Antibody Fv variants against a GIY-YIG domain-containing protein

The starting design was an antibody Fv, with a heavy chain (HC) and a light chain (LC), modelled against a mostly helical face of its target, a GIY-YIG domain-containing protein. All structures and binding outcomes here were computed, and none was measured.

Target sequence: MKQAYIYILFNKPNGTLYVGVTSNLIKRIYEHKNKVADGFTKKYGVDKLGYYEIFDDIENAILRDKQLKGGSRAKKLELIINSNPNWRDLYEDLV

Starting design: VH: EVTLKESGPALVKPTQTLTLTCTFSGFSLTERRLGVGWIRQPPGKALEWLANINSEDKKYYNPSLKNRLTISKDTSKNQVVLTMTNMDPVDTATYYCARNKLGVFDVWGQGTMVTVSS VL: DIQMTQSPSSLSASVGDRVTITCLASEDIHTLLAWYQQKPGKAPKLLIYADDYLQSGVPSRFSGSGSGTDYTLTISSLQPEDFATYYCQQFLSPLLTFGGGTKVEIK

Predicted complex (target, then binder):
């Protein structure tokens, strides 16, 4: 079964946020950290994983991605703080 | 231009401690995505990773050699030092230092041959 | 520890041949794998990182592919300067490991 993910990156606690969607979470976060994924995250140093959700359907992940991008910053912060109050780089748990 | 160079003794007696210094230029360990690692290669054999140190002073060691290895850095001198205790003839190898970028060794030194014999 | 098994250990090929080298990981490494080339008496040189990213200055005849535990380095048309030993290396774990190497020789 093919998995998809939405994720929220940050550069520092309560800092700049970036929302994305991918079928390979570990590789995509590596690409952001290596500055080869996205111009915005490269420019602002946004490369730490603050939050993610797992989907077994890419279309639902895309819909969730659009919902988060269209939503408020406060809602994104709430998602991170509820499950990751210490602002850990969750990538460290995946590798 | 990024360069790294290994320095240390060419000959070590069994049981002695080997100290190798990696001196590098063209980058600094103040950038958090960078590190320096050590890799060795016995004559005619495969590459074997030894240790890494990153800009945040996190240190990682090959588990089979962990009790014998110590890695440290001096960021102001652009140097990384590897110490390996209780050397044995099987440790005879070329020792490389290399820049590590997020797990990948993108620039290597020329290597220094270390022979361990009585 | 993540074990890397590289095959074949050696192969003979002619200039112009298509060459493939396989690397198997003992567990899923999520494409976090690098390939290195080493010529006799020289330090290794990075060719490919994260499975399919070509390092700057590496010819386009080199390519990587794979997923999960199975990874392949391909040289589409072997050139005289490509006779060397090739190593894979996983970097999913901070405890890095190399494959045993594949020597590519002149037929």
């Amino acid at each position: 079964m093919k998995q998809a993910y939405i994720y929220i990156l940050f550069n520092k606690p309560n800092g700049t946020l970036y929302v994305g969607v991918t079928s390979n979470l570990i590789k995509r976060i590596y690409e952001h950290k290596n500055k080869v994924a996205d111009g915005f995250t490269k420019k602002y140093g946004v490369d730490k994983l603050g939050y993610y959700e797992i989907f077994d359907d890419i279309e639902n992940a895309i819909l969730r991605d659009k919902q988060l991008k269209g939503g408020s910053r406060a809602k994104k912060l709430e998602l991170i703080i509820n499950s990751n109050p210490n602002w850990r780089d969750l990538y460290e748990d995946l590798v | 231009e990024v360069t790294l160079k290994e320095s240390g003794p060419a000959l070590v007696k069994p049981t002695q401690t080997l100290t190798l210094t990696c001196t590098f230029s063209g980058f600094s360990l103040t950038e958090r995505r960078l590190g320096v690692g050590w890799i060795r290669q016995p004559p005619g054999k495969a590459l074997e990773w030894l240790a890494n140190i990153n800009s945040e002073d996190k240190k990682y060691y090959n588990p089979s050699l962990k009790n014998r290895l110590t890695i440290s850095k001096d960021t102001s001198k652009n140097q990384v030092v590897l110490t390996m205790t209780n050397m044995d003839p099987v440790d005879t190898a070329t020792y490389y230092c290399a820049r590590n970028k997020l797990g990948v060794f993108d620039v290597w030194g020329q290597g220094t041959m270390v022979t361990v014999s009585s | 520890d993540i074990q890397m098994t590289q095959s074949p250990s050696s192969l003979s090929a002619s200039v112009g041949d298509r060459v493939t080298i396989t690397c198997l990981a003992s567990e899923d490494i999520h494409t976090l794998l690098a390939w290195y080339q080493q010529k006799p008496g020289k330090a290794p040189k990075l060719l490919i990182y994260a499975d399919d990213y070509l390092q700057s200055g590496v010819p386009s005849r080199f390519s990587g592919s794979g997923s999960g535990t199975d990874y392949t380095l391909t040289i589409s048309s072997l050139q005289p300067e490509d006779f060397a030993t090739y190593y894979c290396q996983q970097f999913l774990s901070p405890l890095l490991t190399f494959g045993g190497g594949t020597k590519v020789e002149i037929k």

Residues are numbered sequentially along each chain, not by an antibody scheme. Binder residues carry HC or LC, and residues without a chain label belong to the target.

The Fv sat mainly over the target helix running through I26 to N34. Target Y30 was surrounded by HC L102, LC Y49, LC A50 and LC F91, while target I26 lay against LC H30, LC L32 and LC L92. LC T31 rested on target K27, LC D52 formed a salt bridge with that lysine, and LC Y53 hydrogen-bonded to target E31. To one side, HC R32 and HC R33 both paired with target D47, among several target lysines.

Trial 1 made the substitution HC K58->T in CDR-H2, where the lysine only grazed target E92. In the HC K58->T variant, the predicted interaction with the target was weakened, and the starting design remained the running best. The variant could not be placed reliably on the target, so its contacts were unknown. The lysine may have supplied a longer-range attraction to the glutamate that a short, neutral threonine could not.

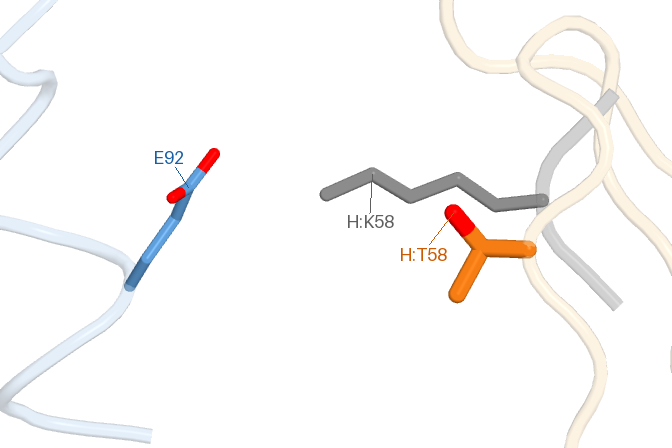
HC K58->T beside target E92, with the old side chain in gray, the new one in orange and target residues in blue. These views use one predicted model apiece and draw its polar contacts as dashes; the description keeps to bonds found in a majority of the models.

Trial 2 tested LC H30->I in CDR-L1, where the histidine lay against target I26. The prediction was that, should this substitution be adopted, the target would be held far more weakly. It was set aside. No dependable model of the complex emerged. Although isoleucine might seem a natural partner for another isoleucine, this position may have depended on the flat shape or polarity of the histidine ring.

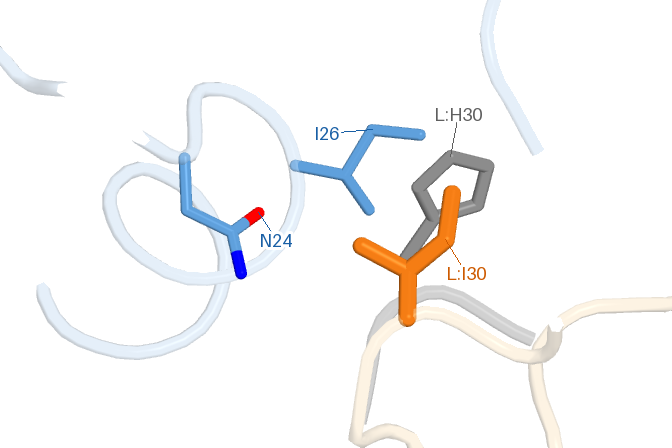
LC H30->I with target N24 and I26.

Trial 3 changed the neighbouring residue, LC I29->T, which had no consistent contact with the target. According to the structural model, LC I29->T decreased binding to the target, and it was not kept. The variant's placement was uncertain, and contacts did not explain the loss. A hydrophobic residue here commonly anchors CDR-L1 to the core of its domain, so a smaller, polar one may have loosened the loop.

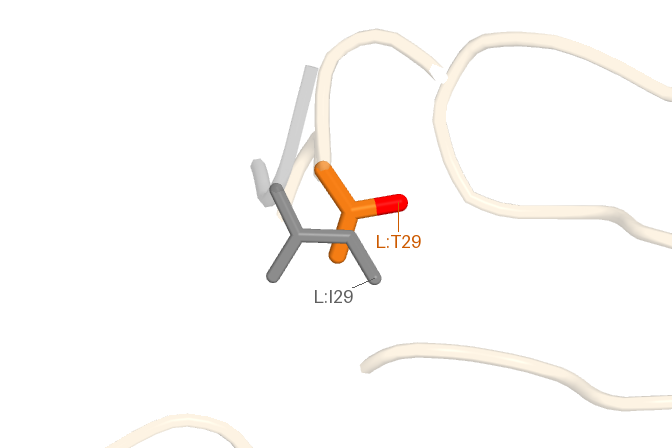
LC I29->T, with no target residue near enough to be drawn.

Trial 4 introduced LC A50->Y in CDR-L2, where the alanine sat against target Y30. In this variant, the computed interaction with the target was greatly weakened, leaving the running best unchanged. There was no trustworthy pose to inspect. With several binder residues already gathered around target Y30, the likeliest reading was that a space suited to a methyl group could not take a phenol ring.

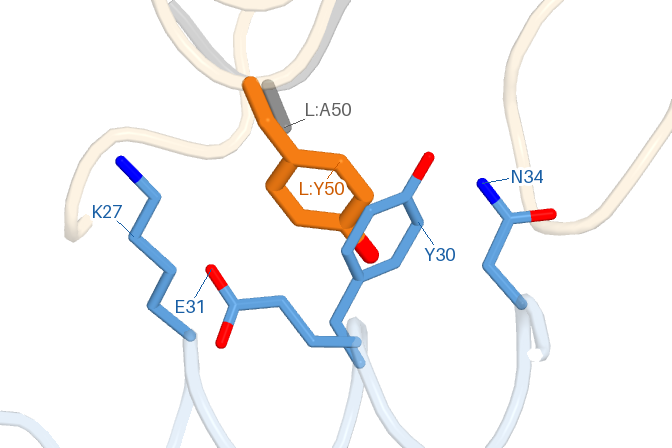
LC A50->Y laid onto the earlier design's pose, with target K27, Y30, E31 and N34.

Trial 5 made HC L102->F in CDR-H3. The leucine nestled against target Y30, K33 and N34. Were the phenylalanine adopted, the target was expected to be held much more weakly, so the leucine stayed. The variant's binding geometry was unresolved. Both residues are hydrophobic, which pointed to shape as the cause: a wide, rigid ring probably fitted this patch of helix less well than a branched aliphatic chain.

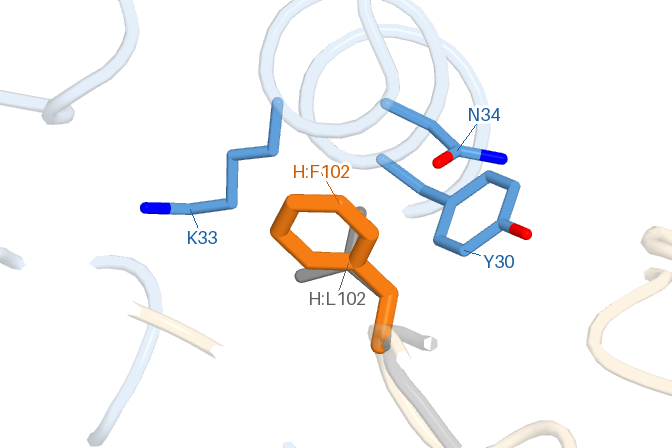
HC L102->F with target Y30, K33 and N34.

Trial 6 returned to the alanine beside target Y30 with LC A50->I. According to the model, this sharply decreased binding to the target, and the starting design was still the running best. The complex again could not be modelled with confidence. Isoleucine is smaller than tyrosine and has no polar group, so the two results together suggested that added bulk itself was the difficulty.

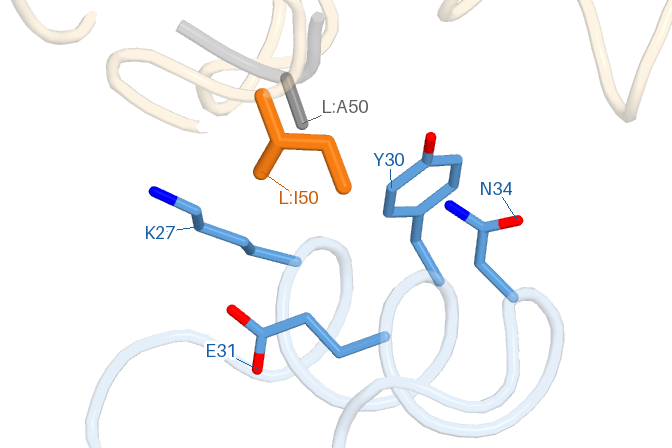
LC A50->I laid onto the earlier design's pose, with target K27, Y30, E31 and N34.

Trial 7 tested LC L32->D in CDR-L1, where the leucine made a nonpolar contact with target I26. In the LC L32->D variant, the modelled interaction with the target was weakened, and the substitution was dropped. Its pose was too uncertain to give contacts. Aspartate offers little hydrophobic surface and is costly to remove from water, which probably outweighed any attraction to nearby target K27.

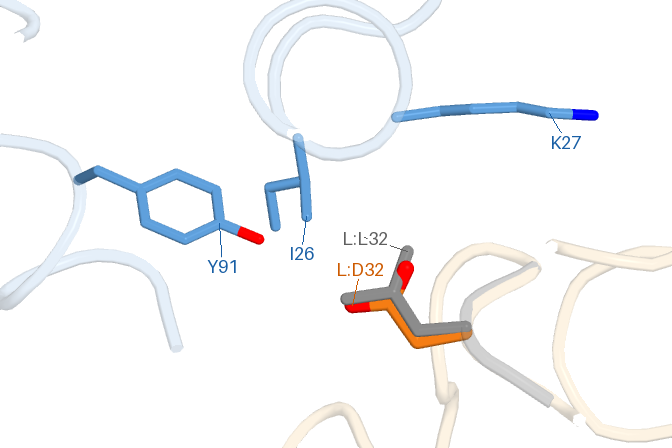
LC L32->D laid onto the earlier design's pose, with target I26, K27 and Y91.

Trial 8 made HC R33->Y in CDR-H1. The arginine formed a salt bridge with target D47 and a hydrogen bond to the backbone of target K33, and it lay against the like-charged target K35. Should HC R33->Y be adopted, the prediction ran, the target would be held far more tightly. This variant became the running best.

The tyrosine both packed against and hydrogen-bonded to target K33 and D47. Elsewhere, HC K101 gained a hydrogen bond to target N34 and LC L32 reached target K27, although HC E56 now lay near the like-charged target E92. A neutral ring with a hydroxyl probably suited this site because it could engage the aspartate without bringing another positive charge in among the target's lysines.

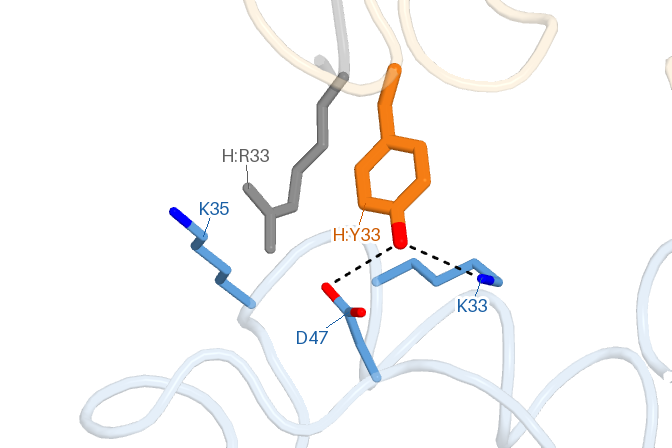
HC R33->Y with target K33, K35 and D47.

Trial 9 introduced HC K101->T in CDR-H3, replacing the lysine that now hydrogen-bonded to target N34. According to the structural model, the substitution left binding to the target essentially unaffected, and the running best kept its lysine. The threonine only brushed target N34, while target V36 lost its contact with LC Y53 and gained one with HC Y33. The hydrogen bond was apparently worth little, or the shifted packing made up for it.

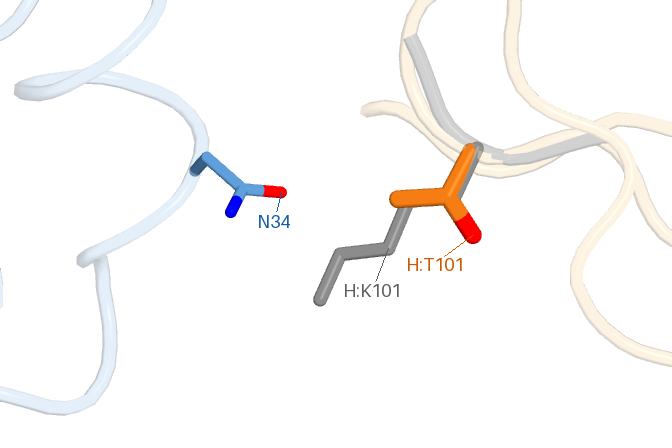
HC K101->T with target N34.

Trial 10 tested LC P94->K in CDR-L3, where the proline made only a glancing contact with target V95. In the LC P94->K variant, the predicted interaction with the target was strengthened, and the substitution joined HC Y33 in the running best. The lysine formed a salt bridge with target E92. HC E56 no longer sat close to that glutamate, and LC L32 lost its contact with target K27. The gain plausibly came from giving an acidic target residue a positive partner in place of a negative neighbour.

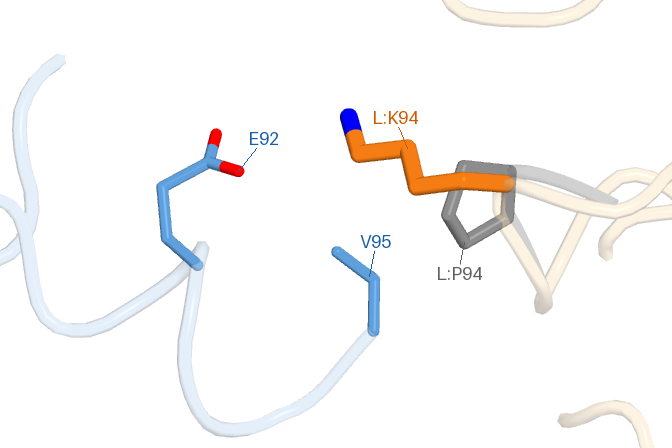
LC P94->K with target E92 and V95.

Trial 11 made HC R32->K in CDR-H1, where the arginine paired with target D47 close to the positive charge of target K48. With lysine adopted, the target was predicted to be held about equally tightly, so the running best did not change. The lysine kept both the salt bridge and the like-charged neighbour. This suggested that either long, positive side chain could do the same job here.

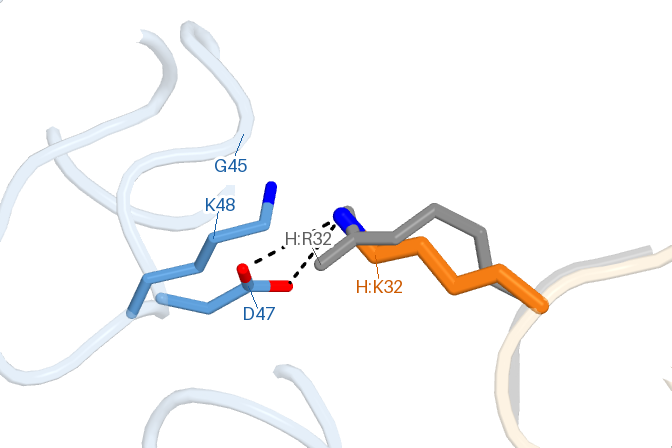
HC R32->K with target G45, D47 and K48.

Trial 12 introduced LC T31->G in CDR-L1, where the threonine leaned on target K27. According to the model, LC T31->G increased binding to the target, and it was carried into the running best. The glycine had no lasting target contact of its own, but LC H30 gained a backbone hydrogen bond with target N24, and LC L32 again packed against target K27. Removing the branched side chain, or freeing the backbone, may have let the flanking residues settle more closely onto the target.

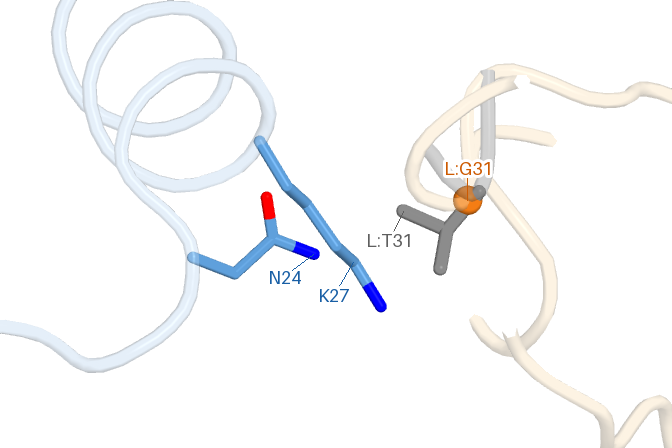
LC T31->G with target N24 and K27.

Trial 13 tested LC D51->N in CDR-L2, at an aspartate in marginal contact with target K27. In this variant, the computed interaction with the target was preserved, and the running best stayed as it was. The asparagine touched the lysine just as lightly. The charge at this position seemed dispensable, probably because LC D52 already provided the salt bridge to target K27.

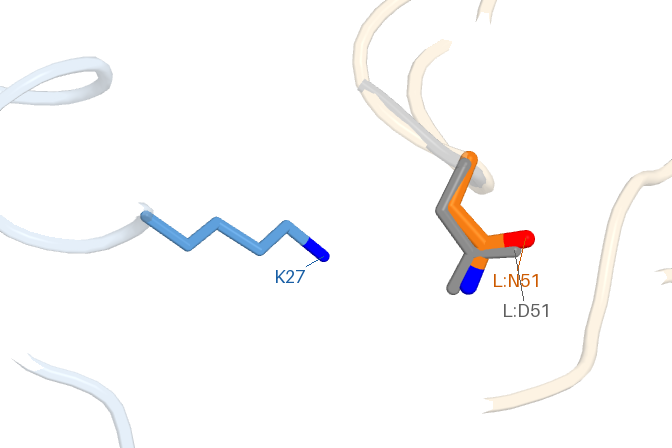
LC D51->N with target K27.

Trial 14 applied LC A50->I to the running best, which now carried HC Y33, LC K94 and LC G31. Here the alanine lay against target Y30 and made a backbone hydrogen bond with target K27. Should isoleucine be adopted in this setting, the target was expected to be held far more weakly. The alanine was retained.

This time the contacts could be read. The isoleucine still touched target Y30, but the hydrogen bond with target K27 was gone. LC Y49 also came off target Y30, LC L32 came off target K27, and HC K101 lost its bond to target N34, while HC L102 gained a backbone hydrogen bond with target Y30. Changes across both chains were consistent with a bulky side chain wedging the helix out of its seat.

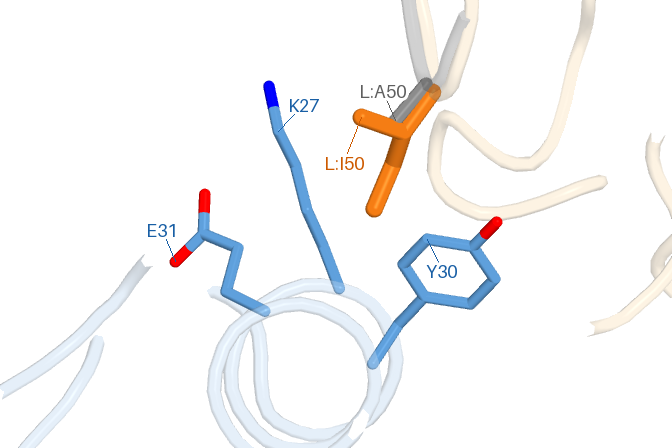
LC A50->I with target K27, Y30 and E31.

Trial 15 made HC Y33->R, restoring the starting residue where the tyrosine packed against and hydrogen-bonded to target K33 and D47. According to the structural model, this decreased binding to the target, and the running best kept the tyrosine. The arginine recovered its salt bridge with target D47 but sat near target K33 and K48, and the hydrogen bond between HC K101 and target N34 disappeared. As in trial 8, the salt bridge seemed not to compensate for charge repulsion and the absence of ring packing.

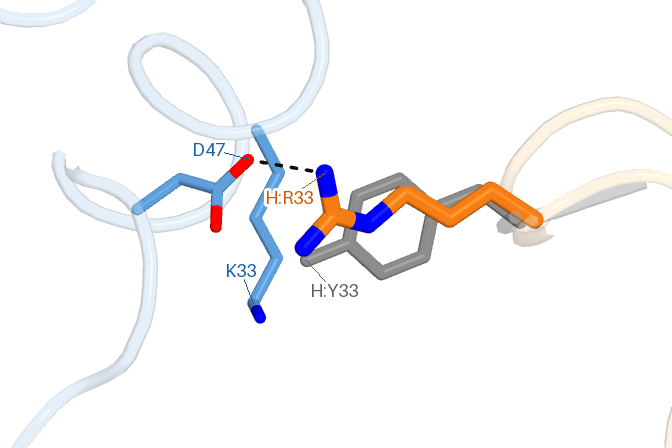
HC Y33->R with target K33 and D47.

The best design overall was the variant from trial 12, carrying HC R33->Y, LC P94->K and LC T31->G. Its predicted binding was far better than that of the starting design, and its interface was modelled with confidence.

Final design: VH: EVTLKESGPALVKPTQTLTLTCTFSGFSLTERYLGVGWIRQPPGKALEWLANINSEDKKYYNPSLKNRLTISKDTSKNQVVLTMTNMDPVDTATYYCARNKLGVFDVWGQGTMVTVSS VL: DIQMTQSPSSLSASVGDRVTITCLASEDIHGLLAWYQQKPGKAPKLLIYADDYLQSGVPSRFSGSGSGTDYTLTISSLQPEDFATYYCQQFLSKLLTFGGGTKVEIK

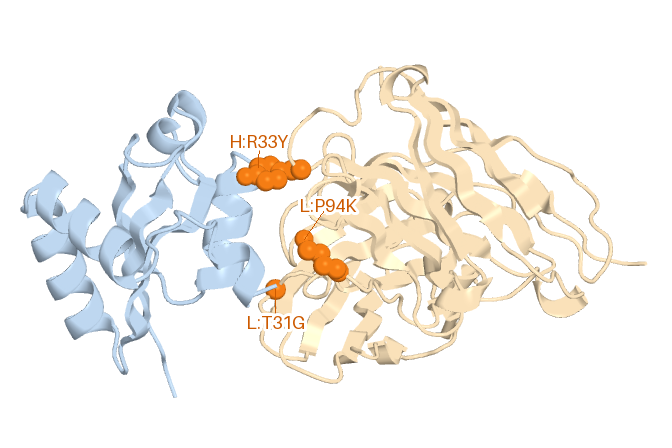
The whole final complex, with the target in pale blue, the binder in pale orange and the side chains that differ from the start as orange spheres.

Taken together, the predictions favored a close, largely nonpolar fit around target Y30 and I26. At target Y30, that meant a small alanine at LC 50 and a leucine at HC 102, alongside the aromatic LC Y49 and LC F91. At target I26, it meant histidine at LC 30 and leucine at LC 32, with glycine between them and a hydrophobic LC I29 probably supporting the loop. Around this core, they favored a neutral, hydrogen-bonding tyrosine at HC 33 for target K33 and D47, and lysines at LC 94 and HC 58 toward target E92. Arginine and lysine served about equally at HC 32, and HC 101 and LC 51 each tolerated a neutral polar replacement. LC D52 and LC Y53 supplied polar contacts to target K27 and E31 but, like LC Y49, LC F91 and LC L92, were never varied.

The predictions disfavored extra bulk at LC 50, phenylalanine at HC 102, isoleucine at LC 30, threonine at LC 29 and an acidic residue at LC 32. They also disfavored arginine at HC 33, where reaching target D47 meant placing a positive charge among the target's own lysines.